The target is an archaeal cytidylate kinase.

Target sequence: MLVAISGLPGSGTTTAGRLLADALGWEFQSSGELFRSMADARGVSLAEFGALAENDERIDRELDDRAVTLMRGGGGLVMEGRLAGWMAFRNAFGEARVWLESDAATRARRVADRDGGSASEQQATMAVRETSEAARYLDYYNIDIGSREPYTLLIDSGALAPDAIVARIRGAL

Starting nanobody: QLQLVESGGGLVQAGGSMRLSCAASRNISRSLVGWHRQAPGKQRELVAKIYRDTTDYADSVKGRFTISRDNTKNTVYLQMNSLKVEDTAVYYCAAIKNYHDDVYWGQGTQVTVSS

A model of the two together, with the target as the first chain:
Amino acid sequence: MLVAISGLPGSGTTTAGRLLADALGWEFQSSGELFRSMADARGVSLAEFGALAENDERIDRELDDRAVTLMRGGGGLVMEGRLAGWMAFRNAFGEARVWLESDAATRARRVADRDGGSASEQQATMAVRETSEAARYLDYYNIDIGSREPYTLLIDSGALAPDAIVARIRGAL
Amino acid sequence: QLQLVESGGGLVQAGGSMRLSCAASRNISRSLVGWHRQAPGKQRELVAKIYRDTTDYADSVKGRFTISRDNTKNTVYLQMNSLKVEDTAVYYCAAIKNYHDDVYWGQGTQVTVSS
């Protein structure tokens, strides 16, 4: 059993994903946690592994392959990540594939509140990150990350508290 | 840890040309690198970006600006031709190295286009 949750930075995907996993009694996995796990498996620090990944496209692909392997598993899982919905869709996985929608200004305020800096500076920084991710996903996998085709559920995360997002997802399962 | 230093800005007359440089302290050959600008009272906006061999430009600068990179010098350039007064801004270089890295910004270089 699988729920995939995706969204742009600042959409609340990690918070909603953890709360949903807790409510279902399922496992939670994020791309960041998986990357950290890969570093641990190699016996290197996260910083050392990050430096290796800077120059090796295969590490990026291995991260994505491991995510698919976890999603294929038979236990309950909430997978959170930019590609989670797309990878679940292409493999015909998921009781739900959820996109959390939020406008750039709202996402920038959330990130600024969490990490500091002005909302304007965070909006510029987030745009660079989103552009880089979109370019890589198209290059590696021929995925248009802006397409909503993979998702079974679109939720306006800018308008809803995390508990309401979780309730909406559970109602669709 | 990645440091970006912009240079090449200054004063130029409308219709003139200028080349900006963004020197990186580490390899950026796999990075998406962008030039952004911020005019007084405006939000920072993307001007040009480069990822591997692919470039893209804001509509307001297409045909006048060219982004390029020299991976042997870890440097990205912005060639600006046919400059207009509305191109006046602080120009910033931005780069990102992988899925989980922060975006790195330079300190900016002022470009002033006089009529």

All structures and binding effects described here are computed, and none has been measured.

The first mutant carries V103E in the binder's CDR3, and predicted affinity falls steeply from the starting baseline. The valine rests against the target's T125, V128 and R129, on one face of a helix. With glutamate, the model cannot place the nanobody reliably, probably because a charge is costly to bury here, even beside an arginine.

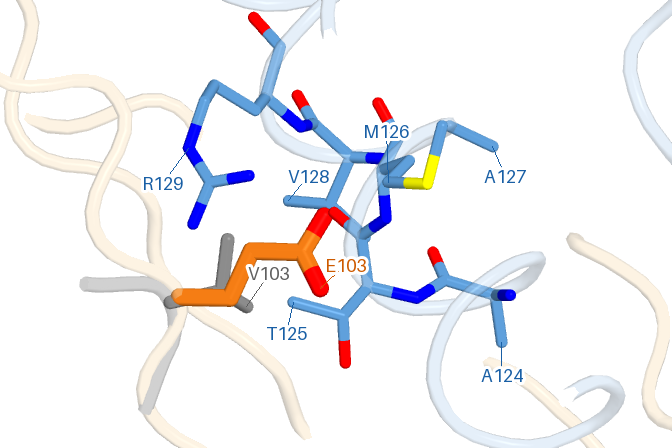
V103E laid onto the baseline pose near target T125, V128 and R129, with the old side chain gray, the new one orange and target residues blue. Each close-up shows one of several predicted models, with close polar atoms joined by dashes; the text follows the consensus of the predictions, so the two can differ.

H100D, also in CDR3, is predicted to be very harmful. The histidine lies against the target's F35, whereas the aspartate mutant has no dependable pose. A carboxylate is presumably a poor neighbor for that aromatic ring.

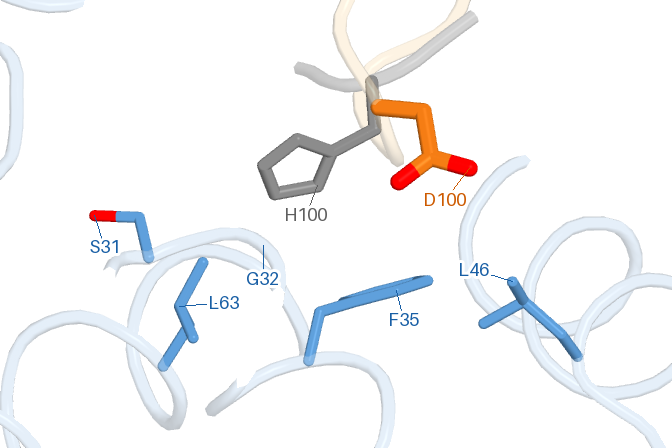
H100D with target F35, L46 and L63.

With V103S, the nanobody is much less likely to bind, by the model, and its placement is uncertain. Serine is small and uncharged, which suggests that losing valine's nonpolar contact with target T125, V128 and R129 is damaging in itself.

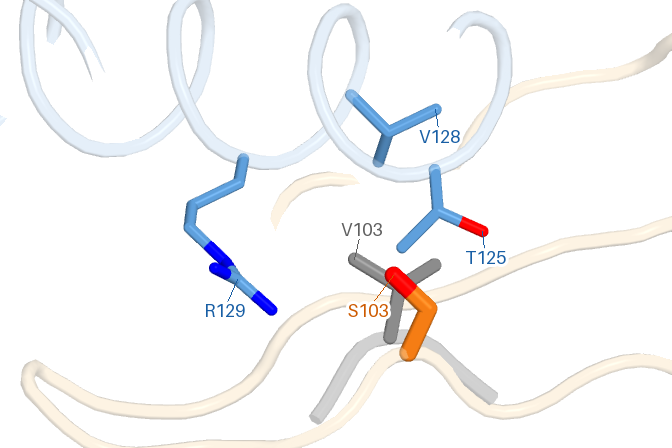
V103S beside target T125, V128 and R129.

R52F in CDR2 sends predicted affinity sharply down. The arginine forms salt bridges with the target's E57 and D139. Phenylalanine has no charge to offer these acids, a likely reason why no convincing complex emerges.

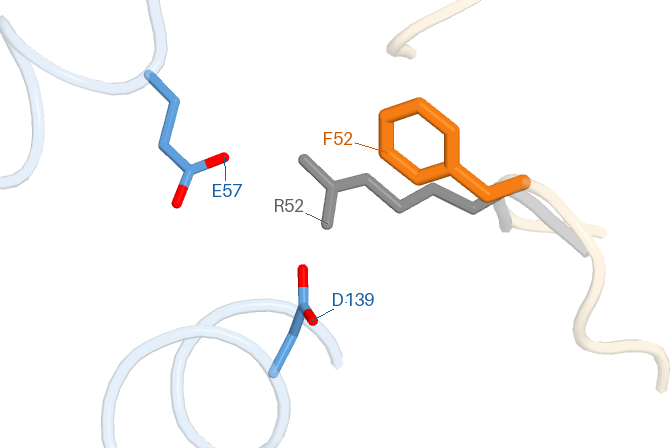
R52F superposed on the baseline pose, with target E57 and D139.

In CDR1, L32E is predicted to be harmful. The leucine covers the target's T131 and S132, farther along the helix that binder V103 touches. The mutant cannot be positioned with confidence; I suspect this patch prefers a nonpolar partner to a carboxylate that must shed water.

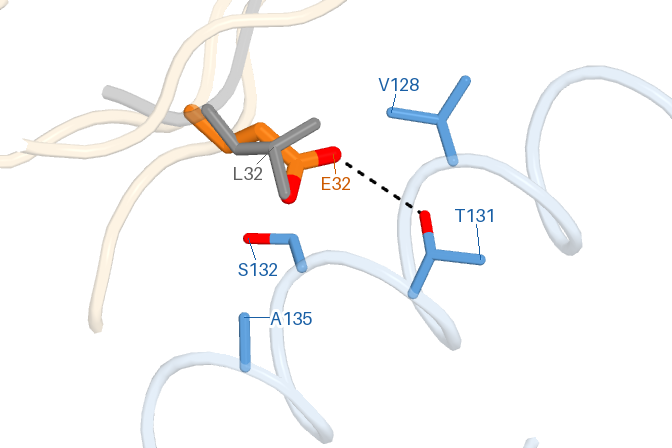
L32E near target V128, T131, S132 and A135.

Predicted affinity falls with R30W, another CDR1 mutation. The arginine leans on the target's N55, in a stretch rich in acidic residues. A rigid, neutral indole may suit those surroundings less well, though there is no trustworthy mutant pose to check.

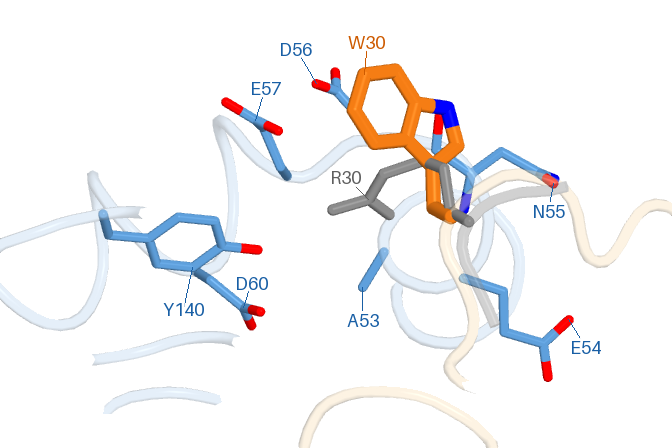
R30W with target E54, N55, D56 and E57.

V103D is predicted to be severely harmful. Valine's packing against target T125, V128 and R129 again gives way to an unsettled complex. Glutamate, serine and aspartate together point to a need for hydrophobic surface at this position.

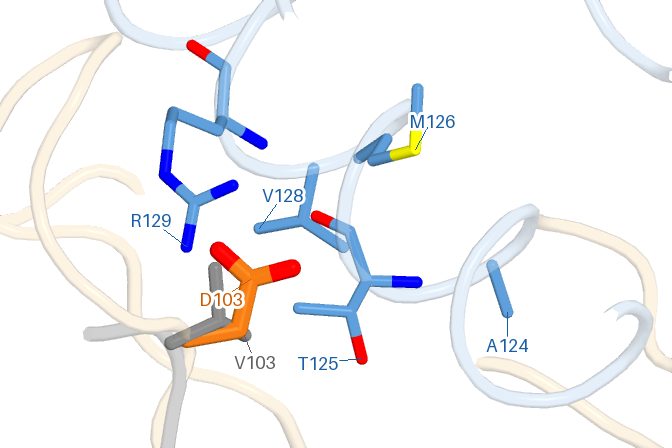
V103D overlaid on the baseline pose, with target T125, V128 and R129.

The CDR3 mutation K97D makes binding less likely, by the model. The lysine sits against the target's E54, so aspartate would put like charges together. Repulsion is a reasonable inference, but the mutant's pose is unresolved. The starting design is still the baseline.

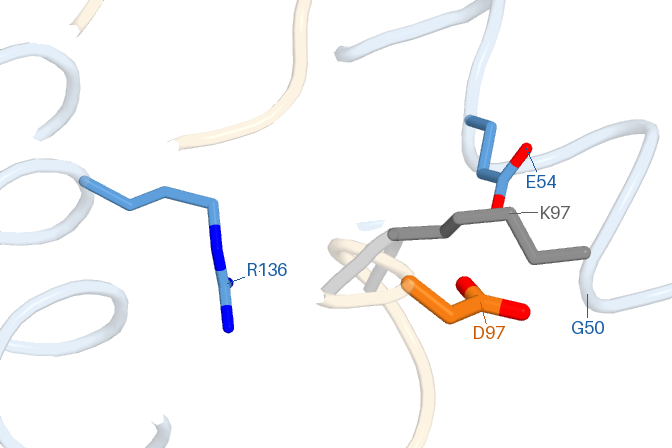
K97D near target G50, E54 and R136.

H100T is predicted to be helpful and becomes the baseline. Histidine's contact with target F35 goes, and threonine finds no consistent partner. Elsewhere, binder N27 gains a hydrogen bond to target N55, and binder R30 settles against target E57. A small, neutral residue may let the nanobody seat differently without the charge that aspartate brings.

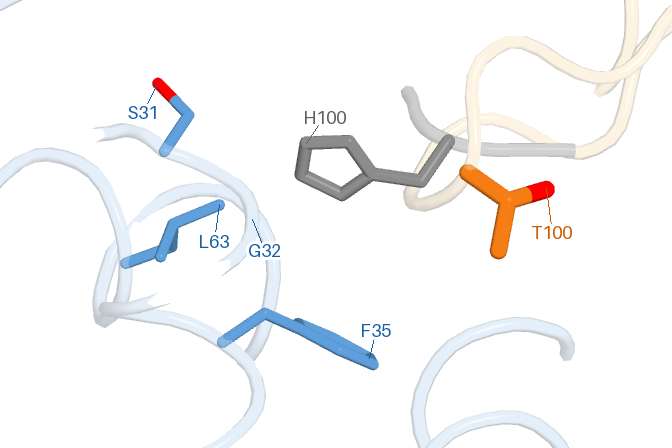
H100T with target S31, G32, F35 and L63.

Adding Y99P in CDR3 lowers predicted affinity, so it is not kept. In this baseline the tyrosine touches the target's F35 and A53. Proline instead lies against target E133 and R136, with a backbone hydrogen bond to R129, while binder D101 loses its packing on that same R129. The loop seems to shift, and its new contacts apparently do not repay leaving the F35 patch.

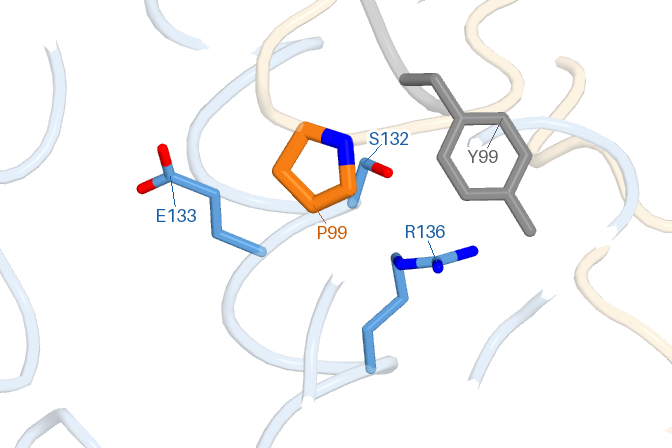
Y99P with the old binder laid onto the new pose, near target S132, E133 and R136.

The D101T mutant is far less likely to bind, by the model. This CDR3 aspartate nestles against the target's R129 and makes a backbone hydrogen bond to it, but also sits near the like-charged target E133. Threonine removes that repulsion, yet yields no reliable pose. Its branching close to the backbone may disturb the loop.

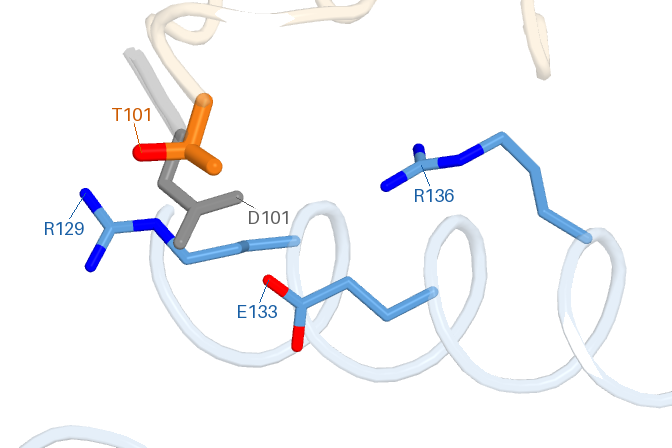
D101T beside target R129, E133 and R136.

R52N is predicted to be harmful. Where arginine bridges the target's E57 and D139, asparagine only grazes D139, and the salt bridge from binder K97 to target E54 also disappears. Taken with R52F, this suggests that the position needs both reach and positive charge.

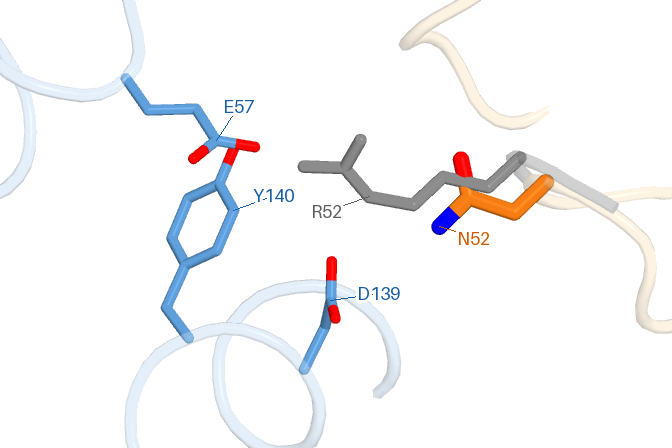
R52N with target E57, D139 and Y140.

D101H is predicted to be harmless, with no clear gain, and the baseline keeps its aspartate. Histidine stays against target R129 and replaces the like-charge encounter with target E133 by packing and a hydrogen bond, although the backbone bond to R129 is gone. Negative charge therefore looks dispensable here, and its loss is unlikely to explain D101T.

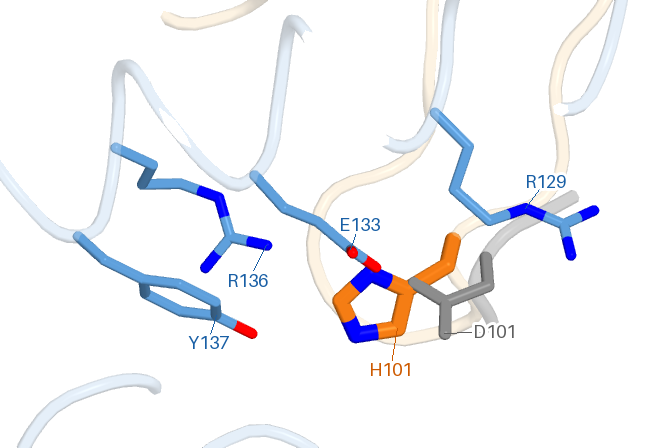
D101H near target R129, E133, R136 and Y137.

Predicted affinity rises with I96V, which joins H100T in the baseline. The isoleucine, in CDR3, touches the target's R129 and S132; the shorter valine keeps only S132. Meanwhile binder N98 gains a backbone hydrogen bond to target R136, so trimming the side chain may give the loop room to adjust against the helix.

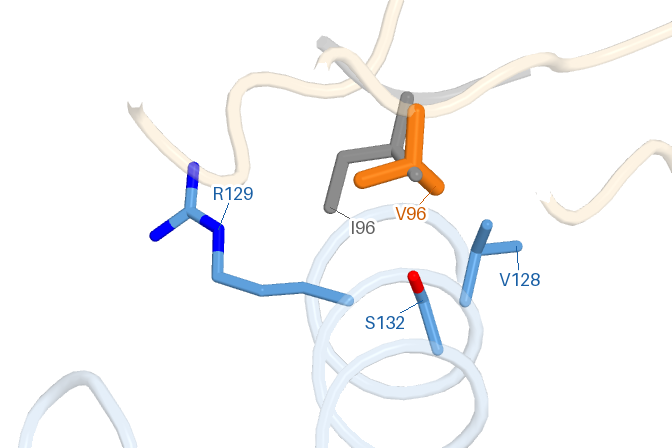
I96V with target V128, R129 and S132.

Y99P, now made on H100T/I96V, is predicted to be very helpful and is carried forward. The tyrosine touches the target's F35, G50 and A53, and proline tucks against F35, D60 and L63. Binder R26 gains packing against target E54, binder N27 a hydrogen bond to the E54 backbone, and framework Q43 one to target S120, while binder N98 gives up its backbone bond to target R136. Only I96V distinguishes this mutant from the earlier Y99P, so the valine appears to let a proline-stiffened loop fit the hydrophobic patch.

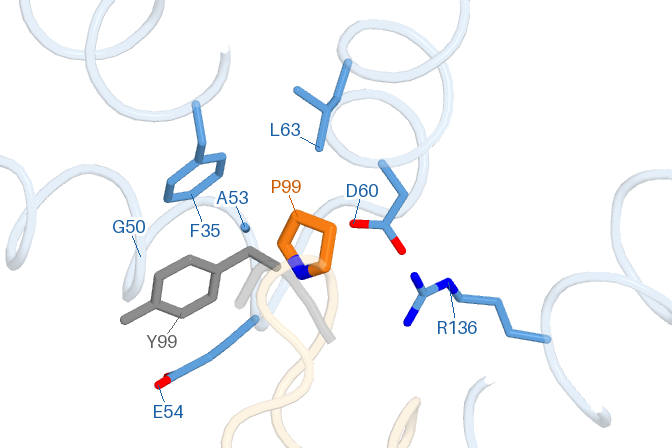
Y99P with target F35, G50, A53, D60 and L63.

With P99L, predicted affinity drops steeply, and proline stays. Leucine keeps the target's F35, D60 and L63 and also reaches A53 and I59, but binder Q43 loses its hydrogen bond to target S120, and binder N98 no longer rests on target R136. Proline's value probably lies in the loop shape it sets, which extra local packing does not replace.

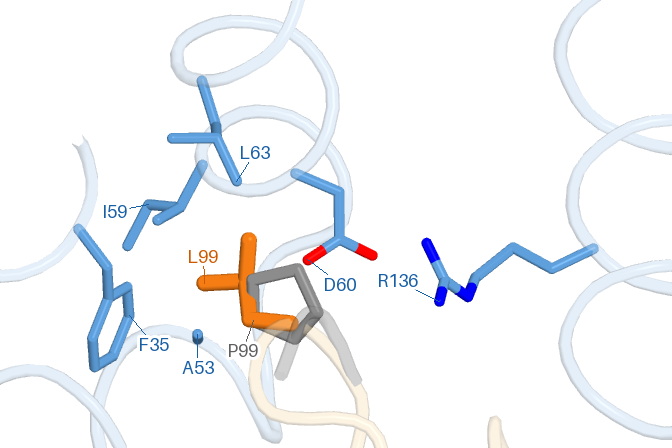
P99L near target F35, A53, I59, D60 and L63.

The best design of the series is H100T/I96V/Y99P. By the model it is far more likely to bind than the start, and its interface is predicted with confidence.

Final sequence: QLQLVESGGGLVQAGGSMRLSCAASRNISRSLVGWHRQAPGKQRELVAKIYRDTTDYADSVKGRFTISRDNTKNTVYLQMNSLKVEDTAVYYCAAVKNPTDDVYWGQGTQVTVSS

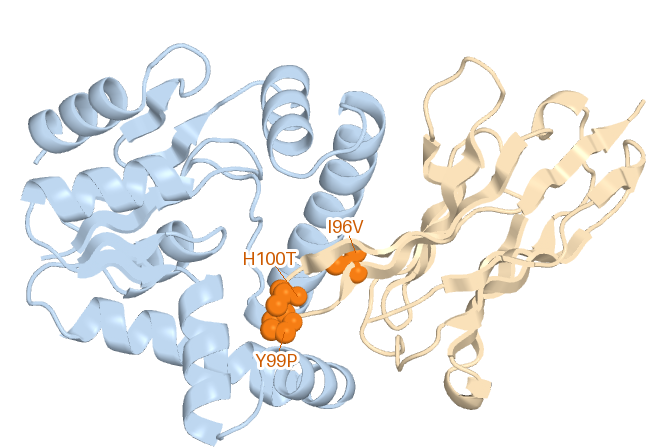
The whole final complex, with the target pale blue, the binder pale orange and the H100T/I96V/Y99P side chains as orange spheres.

Against this target, the predictions favor nonpolar cover for the helix running through A124, V128 and S132, supplied by the binder's L32, A94, V96, V103 and W105. They also favor long, positive side chains facing the target's acids: in the final model, binder R52 pairs with target E57 and D139, binder R26 and K97 with target E54, and binder R30 with target D60. In CDR3 they prefer a compact combination, with valine at 96, proline at 99 and threonine at 100, the latter two ending up against target F35. Binder position 101, beside target R129, accepts aspartate or histidine.

The predictions argue against polar or acidic residues at binder position 103, acids at 32, 97 and 100, neutral replacements for R52, tryptophan at 30, threonine at 101 and leucine at 99. They favor proline at 99 only once valine is at 96, so a mutation in this loop is best judged together with its neighbors.